A glutamate at the end of a helix, followed directly by two phenylalanines, marked the site studied here on a protein from a Staphylococcus bacteriophage. The binder was a nanobody. All structures and changes in binding were computed, and none was measured.

Target sequence: MQTLERHDIKKLEGYIKNIKHYRKELRFRGYELLENHDPENIGSSKSNIPGNPIERETLKKFSDKKYNALDNIVSSVDKLLDNVSDETFEIMKLKYWNEDGEEYTWDDIADEFFISRRTLGRRRDKWLMMLADYMAYY

Starting nanobody: QVQLVESGGALVQPGGSLRLSCAASGFINYIVTSRWYRQAPGKEREWVAGIVYLTGATKYEDSVKGRFTISRDDARNTVYLQMNSLKPEDTAVYYCAKLLIDDDYDASRYWGQGTQVTVSS

Backbone model:
């Protein structure tokens, strides 16, 4: 089992913290790619099927490095969020996605949920290792 | 928009009991935690008890453990503090705080105005 270094923790947390931005960037890049490749030459795009899975497969065929990097971040974070407990999600909301509210330190969160700092640290390391695995970060 | 109101503070003799209440009103998506604090004259505010809503976990400051019990009524968004075997050292203004998720899905902590508990012979 690999051990997370300080800079790895910061980078992986950055993907989670800024997920709204990455989702926006991914959608924007996908739009740019579809605009630059004549839409009339994309046959199945006229159907009433859900756009995301088929649109995503079309965009990946363009082999755009920026799109694929953003897609890896977004899909991996989304998979992480689908695989954490409800309590872990509440912790993540307080730590990562509370921009308009009070800023919470790890000490504040440990105290709020009546868990030790050691246990909280192990939980954070676990979800960061899950994200690293989903992303093929190493 | 969200308002917390404590009630139940009173003057009691040593050994007596009181039940404090803290009701939340306004638009609340859900409550993450509720806590009781107290502040004695000339002292800093100190934590007394808390409850985590998702897990039901409770915790108490050592000096009140076994004498105080925190509980909740989710239908009324109300948390209680049952205080038994009261001592003069328990004399303080008791404050309720709640961490909750509002209509905008922001997490914020709200405080009540406080309720006075006085324990004297």
């Amino acid at each position: 089992m690999q051990t997370l270094e300080r800079h790895d923790i910061k980078k992986l947390e950055g993907y989670i913290k800024n997920i709204k931005h990455y989702r926006k960037e991914l959608r924007f890049r996908g739009y740019e790619l579809l605009e630059n490749h004549d839409p009339e030459n994309i046959g199945s795009s006229k159907s009433n099927i859900p756009g995301n899975p088929i649109e995503r497969e079309t965009l990946k065929k363009f082999s755009d490095k920026k799109y694929n990097a953003l897609d890896n971040i977004v899909s991996s974070v989304d998979k992480l969020l689908d695989n954490v407990s409800d309590e872990t999600f509440e912790i993540m909301k307080l730590k990562y996605w509370n921009e308009d509210g009070e800023e919470y330190t790890w000490d504040d969160i440990a105290d709020e949920f009546f868990i030790s700092r050691r246990t909280l640290g192990r939980r954070r390391d676990k979800w960061l290792m899950m994200l690293a695995d989903y992303m093929a970060y190493y | 928009q969200v308002q917390l109101v404590e009630s139940g503070g009173a003057l009691v003799q040593p050994g007596g009991s009181l039940r404090l209440s803290c009701a939340a009103s306004g638009f609340i998506n859900y409550i993450v935690t509720s806590r009781w604090y107290r502040q004695a004259p000339g002292k800093e505010r100190e934590w007394v008890a808390g409850i985590v809503y998702l897990t039901g976990a409770t915790k108490y400051e050592d000096s009140v453990k076994g004498r105080f019990t925190i509980s909740r009524d989710d239908a009324r968004n109300t948390v209680y503090l049952q205080m038994n075997s009261l001592k003069p050292e328990d004399t303080a203004v008791y404050y309720c705080a709640k961490l909750l998720i509002d209509d905008d899905y922001d997490a914020s902590r709200y405080w009540g105005q406080g309720t006075q508990v006085t324990v004297s012979s």

Residues are numbered sequentially along each chain, not by an antibody scheme. In the starting model, the glutamate, target E112, was met by binder T33 and R35 from CDR1 and by L99 and R109 from CDR3. The phenylalanines, target F113 and F114, lay against binder V32, W47, V52 and K59. Each mutant was made from, and compared with, the best design up to that point, called the template.

## T33R

T33R, applied to the starting nanobody, yielded a much looser predicted binder. The CDR1 threonine had rested against target E112 and hydrogen-bonded to it, whereas the mutant could not be placed reliably. Although arginine complements glutamate in charge, it was probably too long to replace this short-range contact.

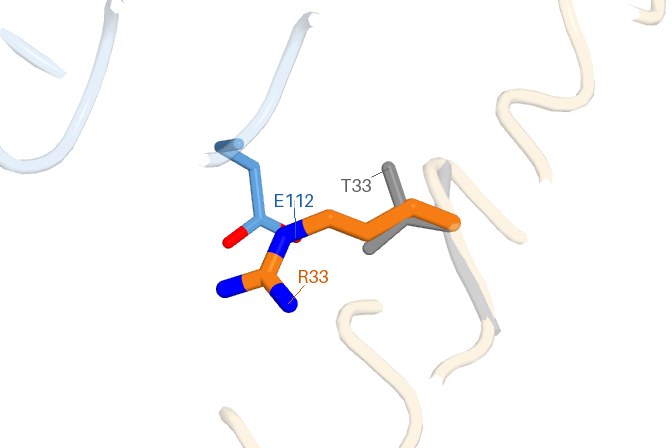
T33R overlaid on the template's pose near target E112, with the old side chain in gray, the new one in orange and the target in blue. Dashes in these pictures mark polar contacts in a single prediction; some don't hold up in repeat predictions, and the text doesn't count them.

## R35D

The R35D mutant showed poorer predicted binding. The CDR1 arginine had formed a salt bridge with target D111, hydrogen-bonded to its backbone and lain against E112. With aspartate, no dependable complex emerged, plausibly because the new carboxylate was repelled by these acidic residues.

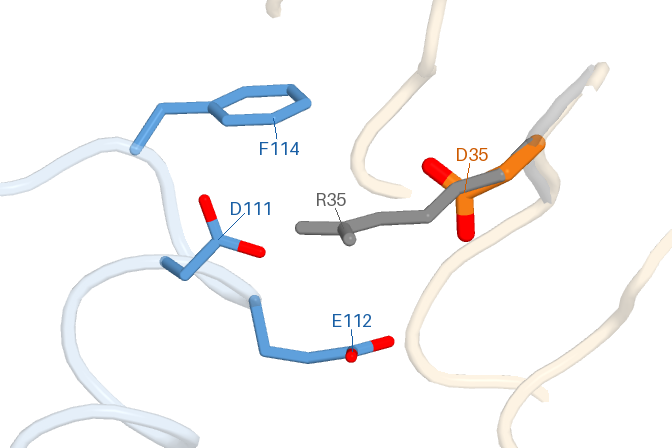
R35D overlaid on the template's pose, with target D111, E112 and F114.

## V52K

The computed effect of V52K on binding was detrimental. The CDR2 valine had presented a nonpolar surface to target F113 and F114, and the mutant's position on the target was uncertain. Burying a charged lysine against these rings was likely costly.

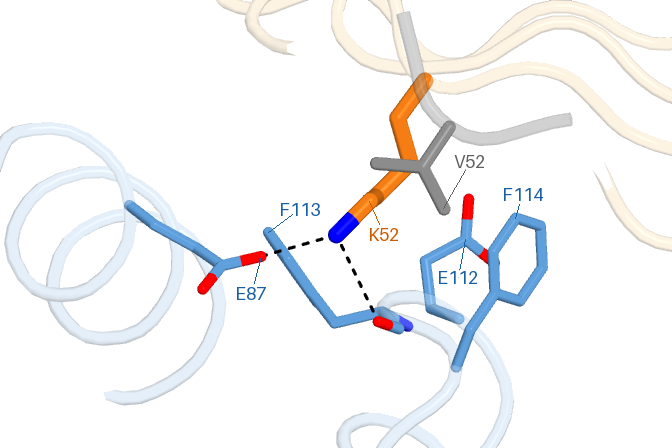
V52K with target E87, E112, F113 and F114.

## S108T

With S108T, predicted binding improved greatly, and the mutant became the template. Neither residue at this CDR3 position touched the target consistently. Elsewhere, however, binder Y30 gained a hydrogen bond to target E90, while binder T55 and L99 came against target E87 and Y104, respectively. The branched threonine may have steadied the loop, but no direct contact explained the gain.

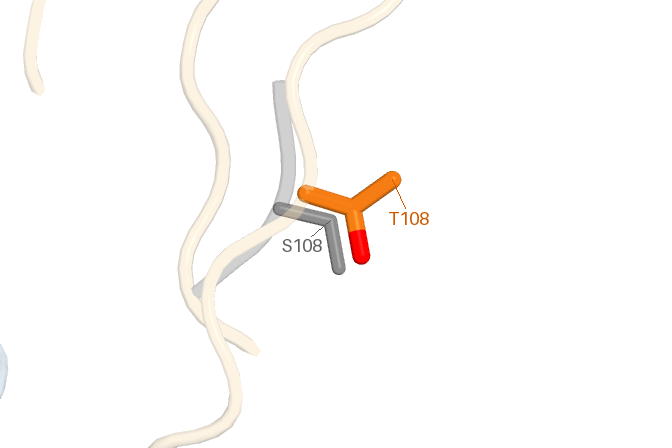
S108T, with no target residue near enough to be drawn.

## G50L

G50L yielded a far looser binder in the prediction. The CDR2 glycine had only grazed target F114, and the leucine mutant found no well-defined binding mode. The slight contact apparently did not mean that there was room for a large side chain.

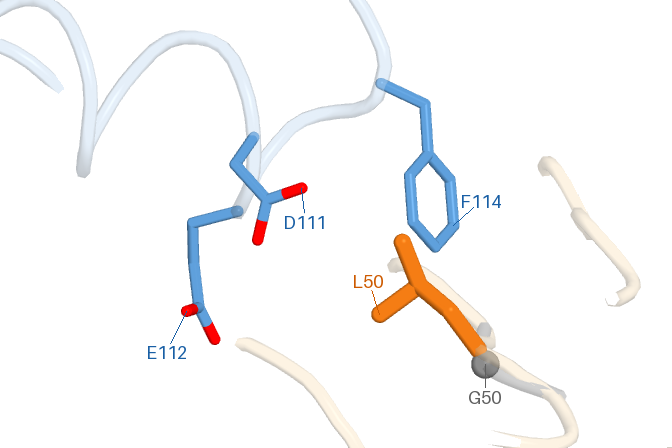
G50L overlaid on the template's pose, with target D111, E112 and F114.

## R35G

The R35G mutant showed essentially unchanged binding in the model, and the template was kept. Glycine gave up the arginine's contacts with target D111 and E112, and binder T55 lost touch with target E87. The salt bridge to D111 therefore appeared dispensable, perhaps because such ion pairs often barely repay the cost of shedding water.

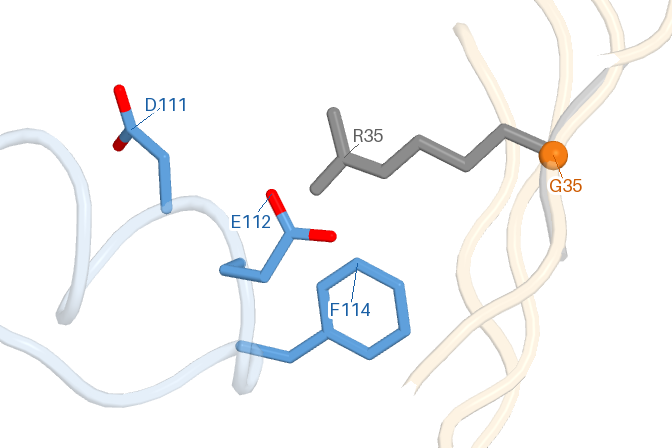
R35G with target D111, E112 and F114.

## R35S

The predicted effect of R35S was strongly detrimental. The arginine had engaged target D111 and E112, but the serine mutant had no reliable placement. Because glycine had been tolerated, loss of those contacts could not by itself explain the result.

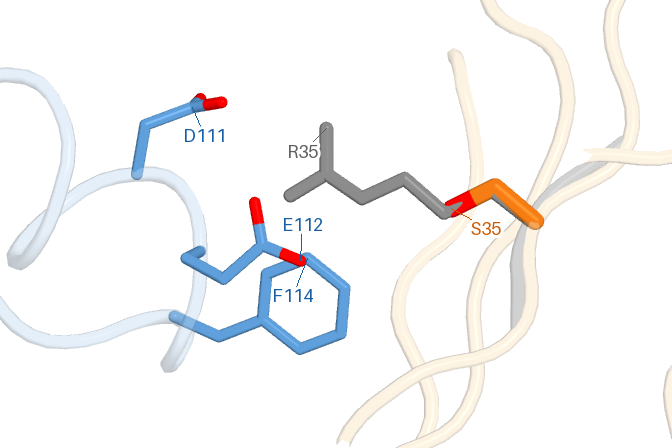
R35S overlaid on the template's pose, with target D111, E112 and F114.

## I101M

With I101M, modelled binding improved, and the substitution was carried forward. Both residues at this CDR3 position lay against target K93 and L94. Since the partners were the same, the flexible, unbranched methionine may simply have fitted better along the leucine and the aliphatic part of the lysine.

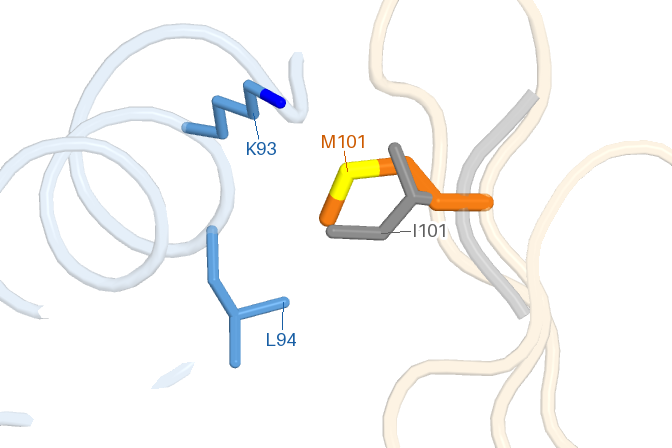
I101M with target K93 and L94.

## G50M

G50M, applied to the new template, yielded a much weaker predicted binder. Glycine had brushed target F114, whereas methionine met target E35 and N36 in a different binding arrangement. As with leucine, added bulk here seemed incompatible with the original fit, even when the side chain was flexible.

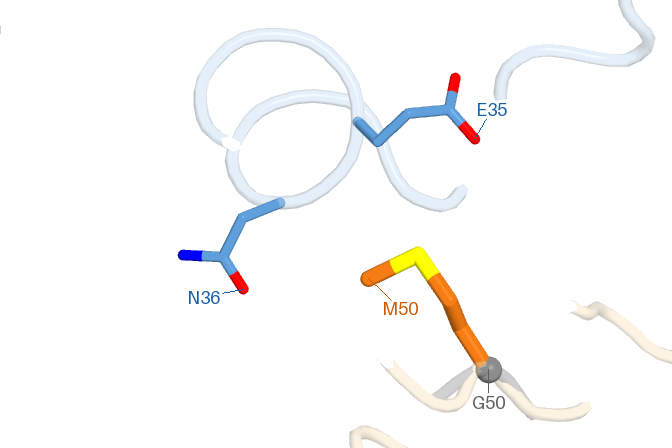
G50M with target E35 and N36, the template overlaid on the mutant's pose.

## L99D

The L99D mutant showed far poorer computed binding. The CDR3 leucine had nestled against target Y104 and E112, and no convincing complex was obtained with aspartate. The substitution presumably both removed nonpolar packing and set a negative charge beside the glutamate.

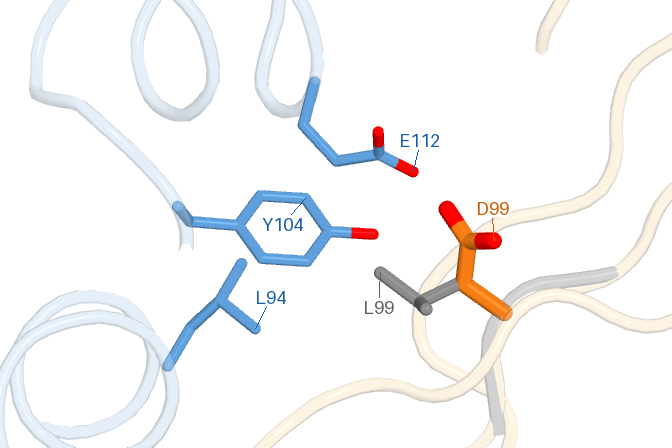
L99D overlaid on the template's pose, with target L94, Y104 and E112.

## R109W

The effect of R109W on predicted binding was severely detrimental. The CDR3 arginine had made a salt bridge with target E112 and a hydrogen bond to target Y104, while the mutant's orientation remained unresolved. The rigid, uncharged indole was probably a poor match for this polar spot.

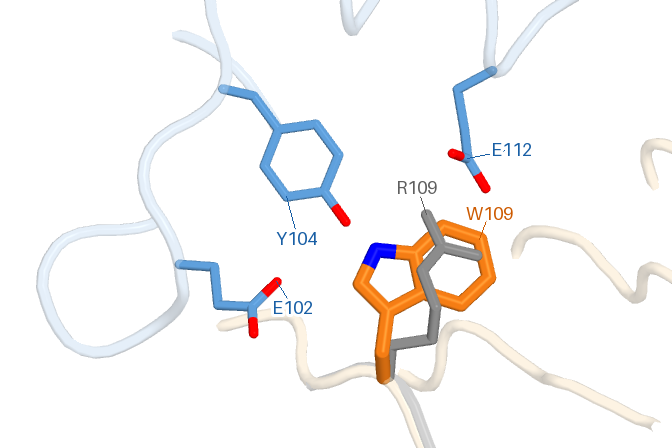
R109W overlaid on the template's pose, with target E102, Y104 and E112.

## L54V

With L54V, predicted binding strengthened, and this mutant replaced the template. The CDR2 valine kept the leucine's contacts with target D86, E87 and E90. A smaller hydrophobic group may have sat more easily on this acidic stretch of helix, although the contacts did not distinguish the two.

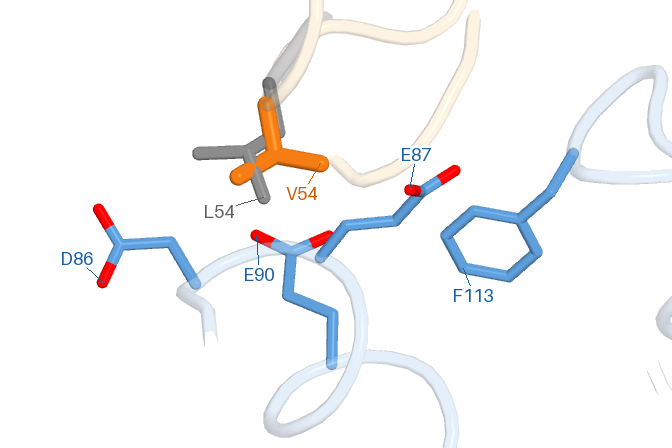
L54V with target D86, E87, E90 and F113.

## R109K

R109K yielded a binder predicted to be roughly equivalent to the template and was not adopted. The arginine's bonds to target Y104 and E112 gave way to a backbone hydrogen bond with target E102, and binder R35 gained contact with target F114. These new contacts, with a positive charge retained near an acidic surface, may have offset the loss.

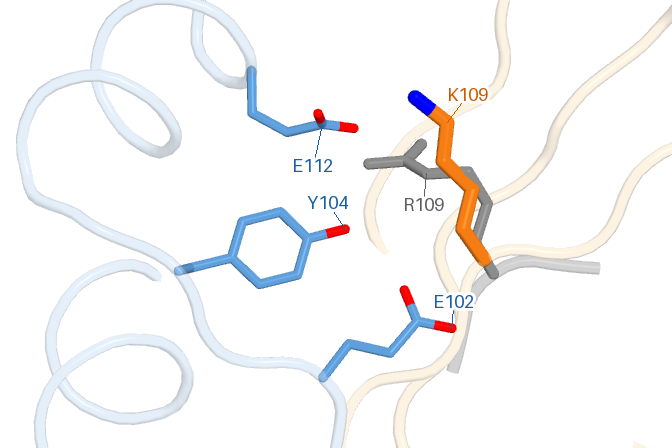
R109K with target E102, Y104 and E112.

## T33D

The T33D mutant showed much poorer binding in the model. Unlike threonine, which bonded to target E112, aspartate made no lasting contact. The nanobody shifted, separating its V32, R35 and R109 from target F113, E112 and Y104, respectively. Repulsion by E112 was a likely cause, and together with T33R the result suggested a preference for a small, neutral hydrogen-bond donor.

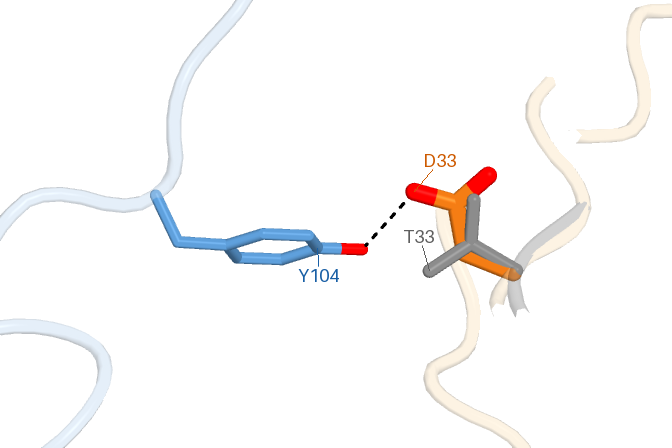
T33D with target Y104, the template overlaid on the mutant's pose.

## A107N

The modelled effect of A107N on binding was unfavorable. The CDR3 alanine had used its backbone to hydrogen-bond with target N98. Asparagine also bonded to N98 and additionally reached target L94 and Y104. The extra contact brought no net benefit, possibly because it pressed a polar amide against largely nonpolar side chains.

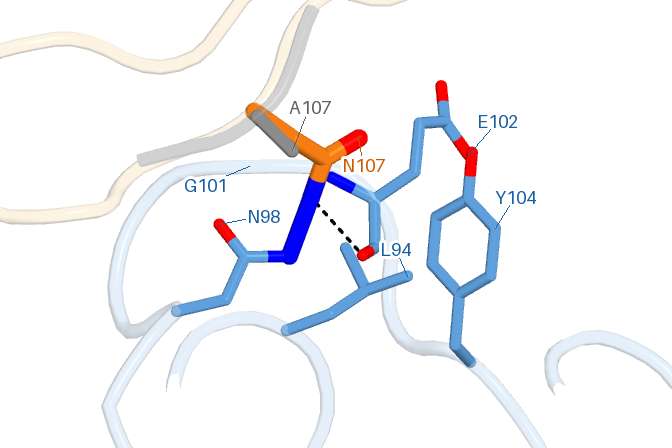
A107N with target L94, N98, G101, E102 and Y104.

## I51V

With I51V, predicted binding held about steady, and the template was retained. Both residues at this CDR2 position were in only marginal contact with target F114, so removing one carbon probably changed little at the interface.

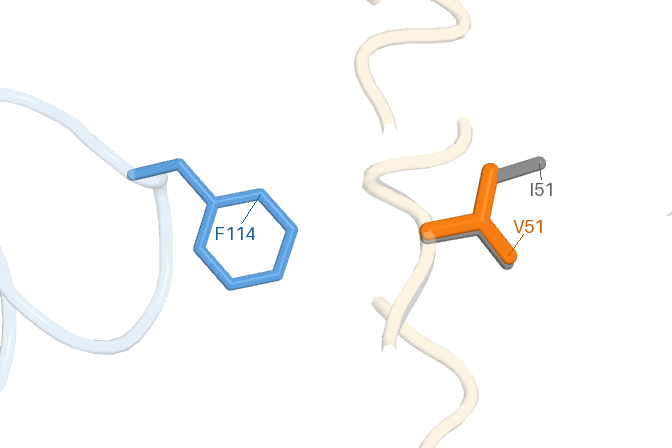
I51V with target F114.

## R35D on the later template

R35D, applied to the template now carrying L54V/I101M/S108T, yielded a far looser predicted binder. Arginine had still engaged target D111 and E112, and the aspartate mutant again lacked a trustworthy placement. A loss in both backgrounds was consistent with charge repulsion.

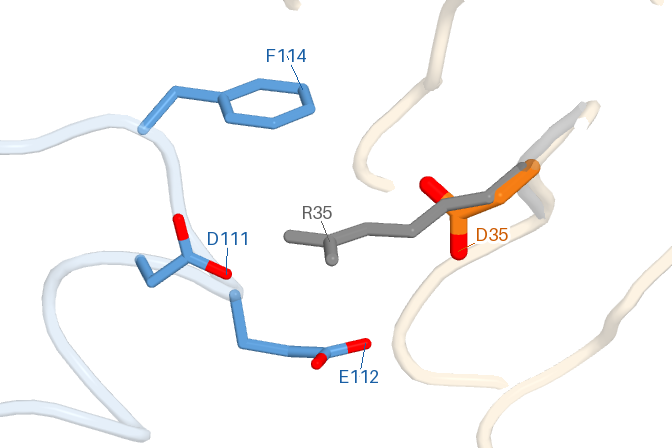
R35D overlaid on the later template's pose, with target D111, E112 and F114.

## R35Y

The R35Y mutant showed about the same computed binding as the template and was not carried forward. Tyrosine lost the bonds to target D111, but it hydrogen-bonded to both the backbone and side chain of target E112 and lay against E112 and F114. Its hydroxyl and ring apparently offered a comparable way to occupy the position.

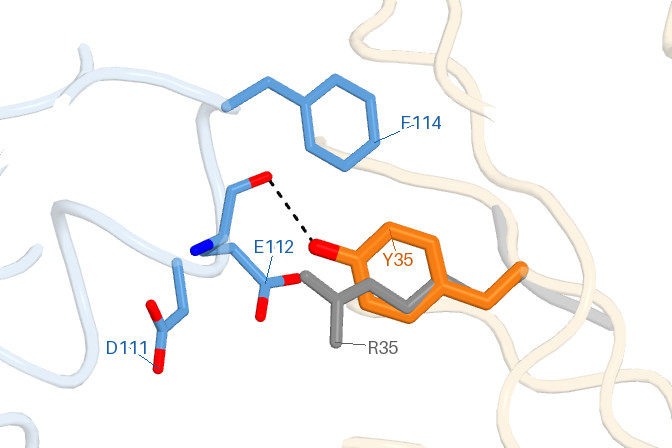
R35Y with target D111, E112 and F114.

## Best design and preferences of the site

The best design overall was L54V/I101M/S108T, which was predicted to bind far better than the starting nanobody and had a confidently modelled interface. All three substitutions were conservative, and the largest gain came from S108T, which made no steady contact with the target.

Final nanobody: QVQLVESGGALVQPGGSLRLSCAASGFINYIVTSRWYRQAPGKEREWVAGIVYVTGATKYEDSVKGRFTISRDDARNTVYLQMNSLKPEDTAVYYCAKLLMDDDYDATRYWGQGTQVTVSS

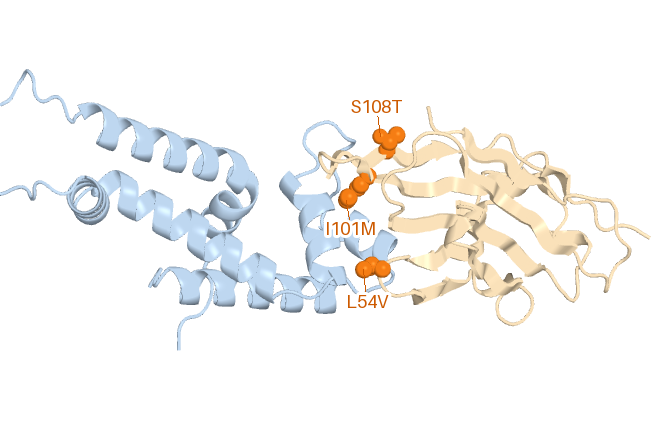
The final complex, with the target in pale blue, the binder in pale orange and the L54V/I101M/S108T side chains as orange spheres.

The predictions favored a binder that surrounded target E112 with a small hydrogen-bond donor at position 33, an aliphatic residue at 99 and a flexible cation, arginine or lysine, at 109. Nearby, binder position 35 accepted arginine, tyrosine or glycine but not aspartate or serine, a pattern that followed no simple rule. Target F113 and F114 were covered by a mostly hydrophobic binder surface including V32, W47 and V52, with glycine preferred at 50.

Further out, the models preferred valine at binder position 54 against target D86, E87 and E90, methionine at 101 against target K93 and L94, alanine at 107 beside target N98, and threonine at 108. They argued against aspartate at 33, 35 or 99 on this acidic surface, lysine at 52, and added bulk at 33, 50, 107 or 109.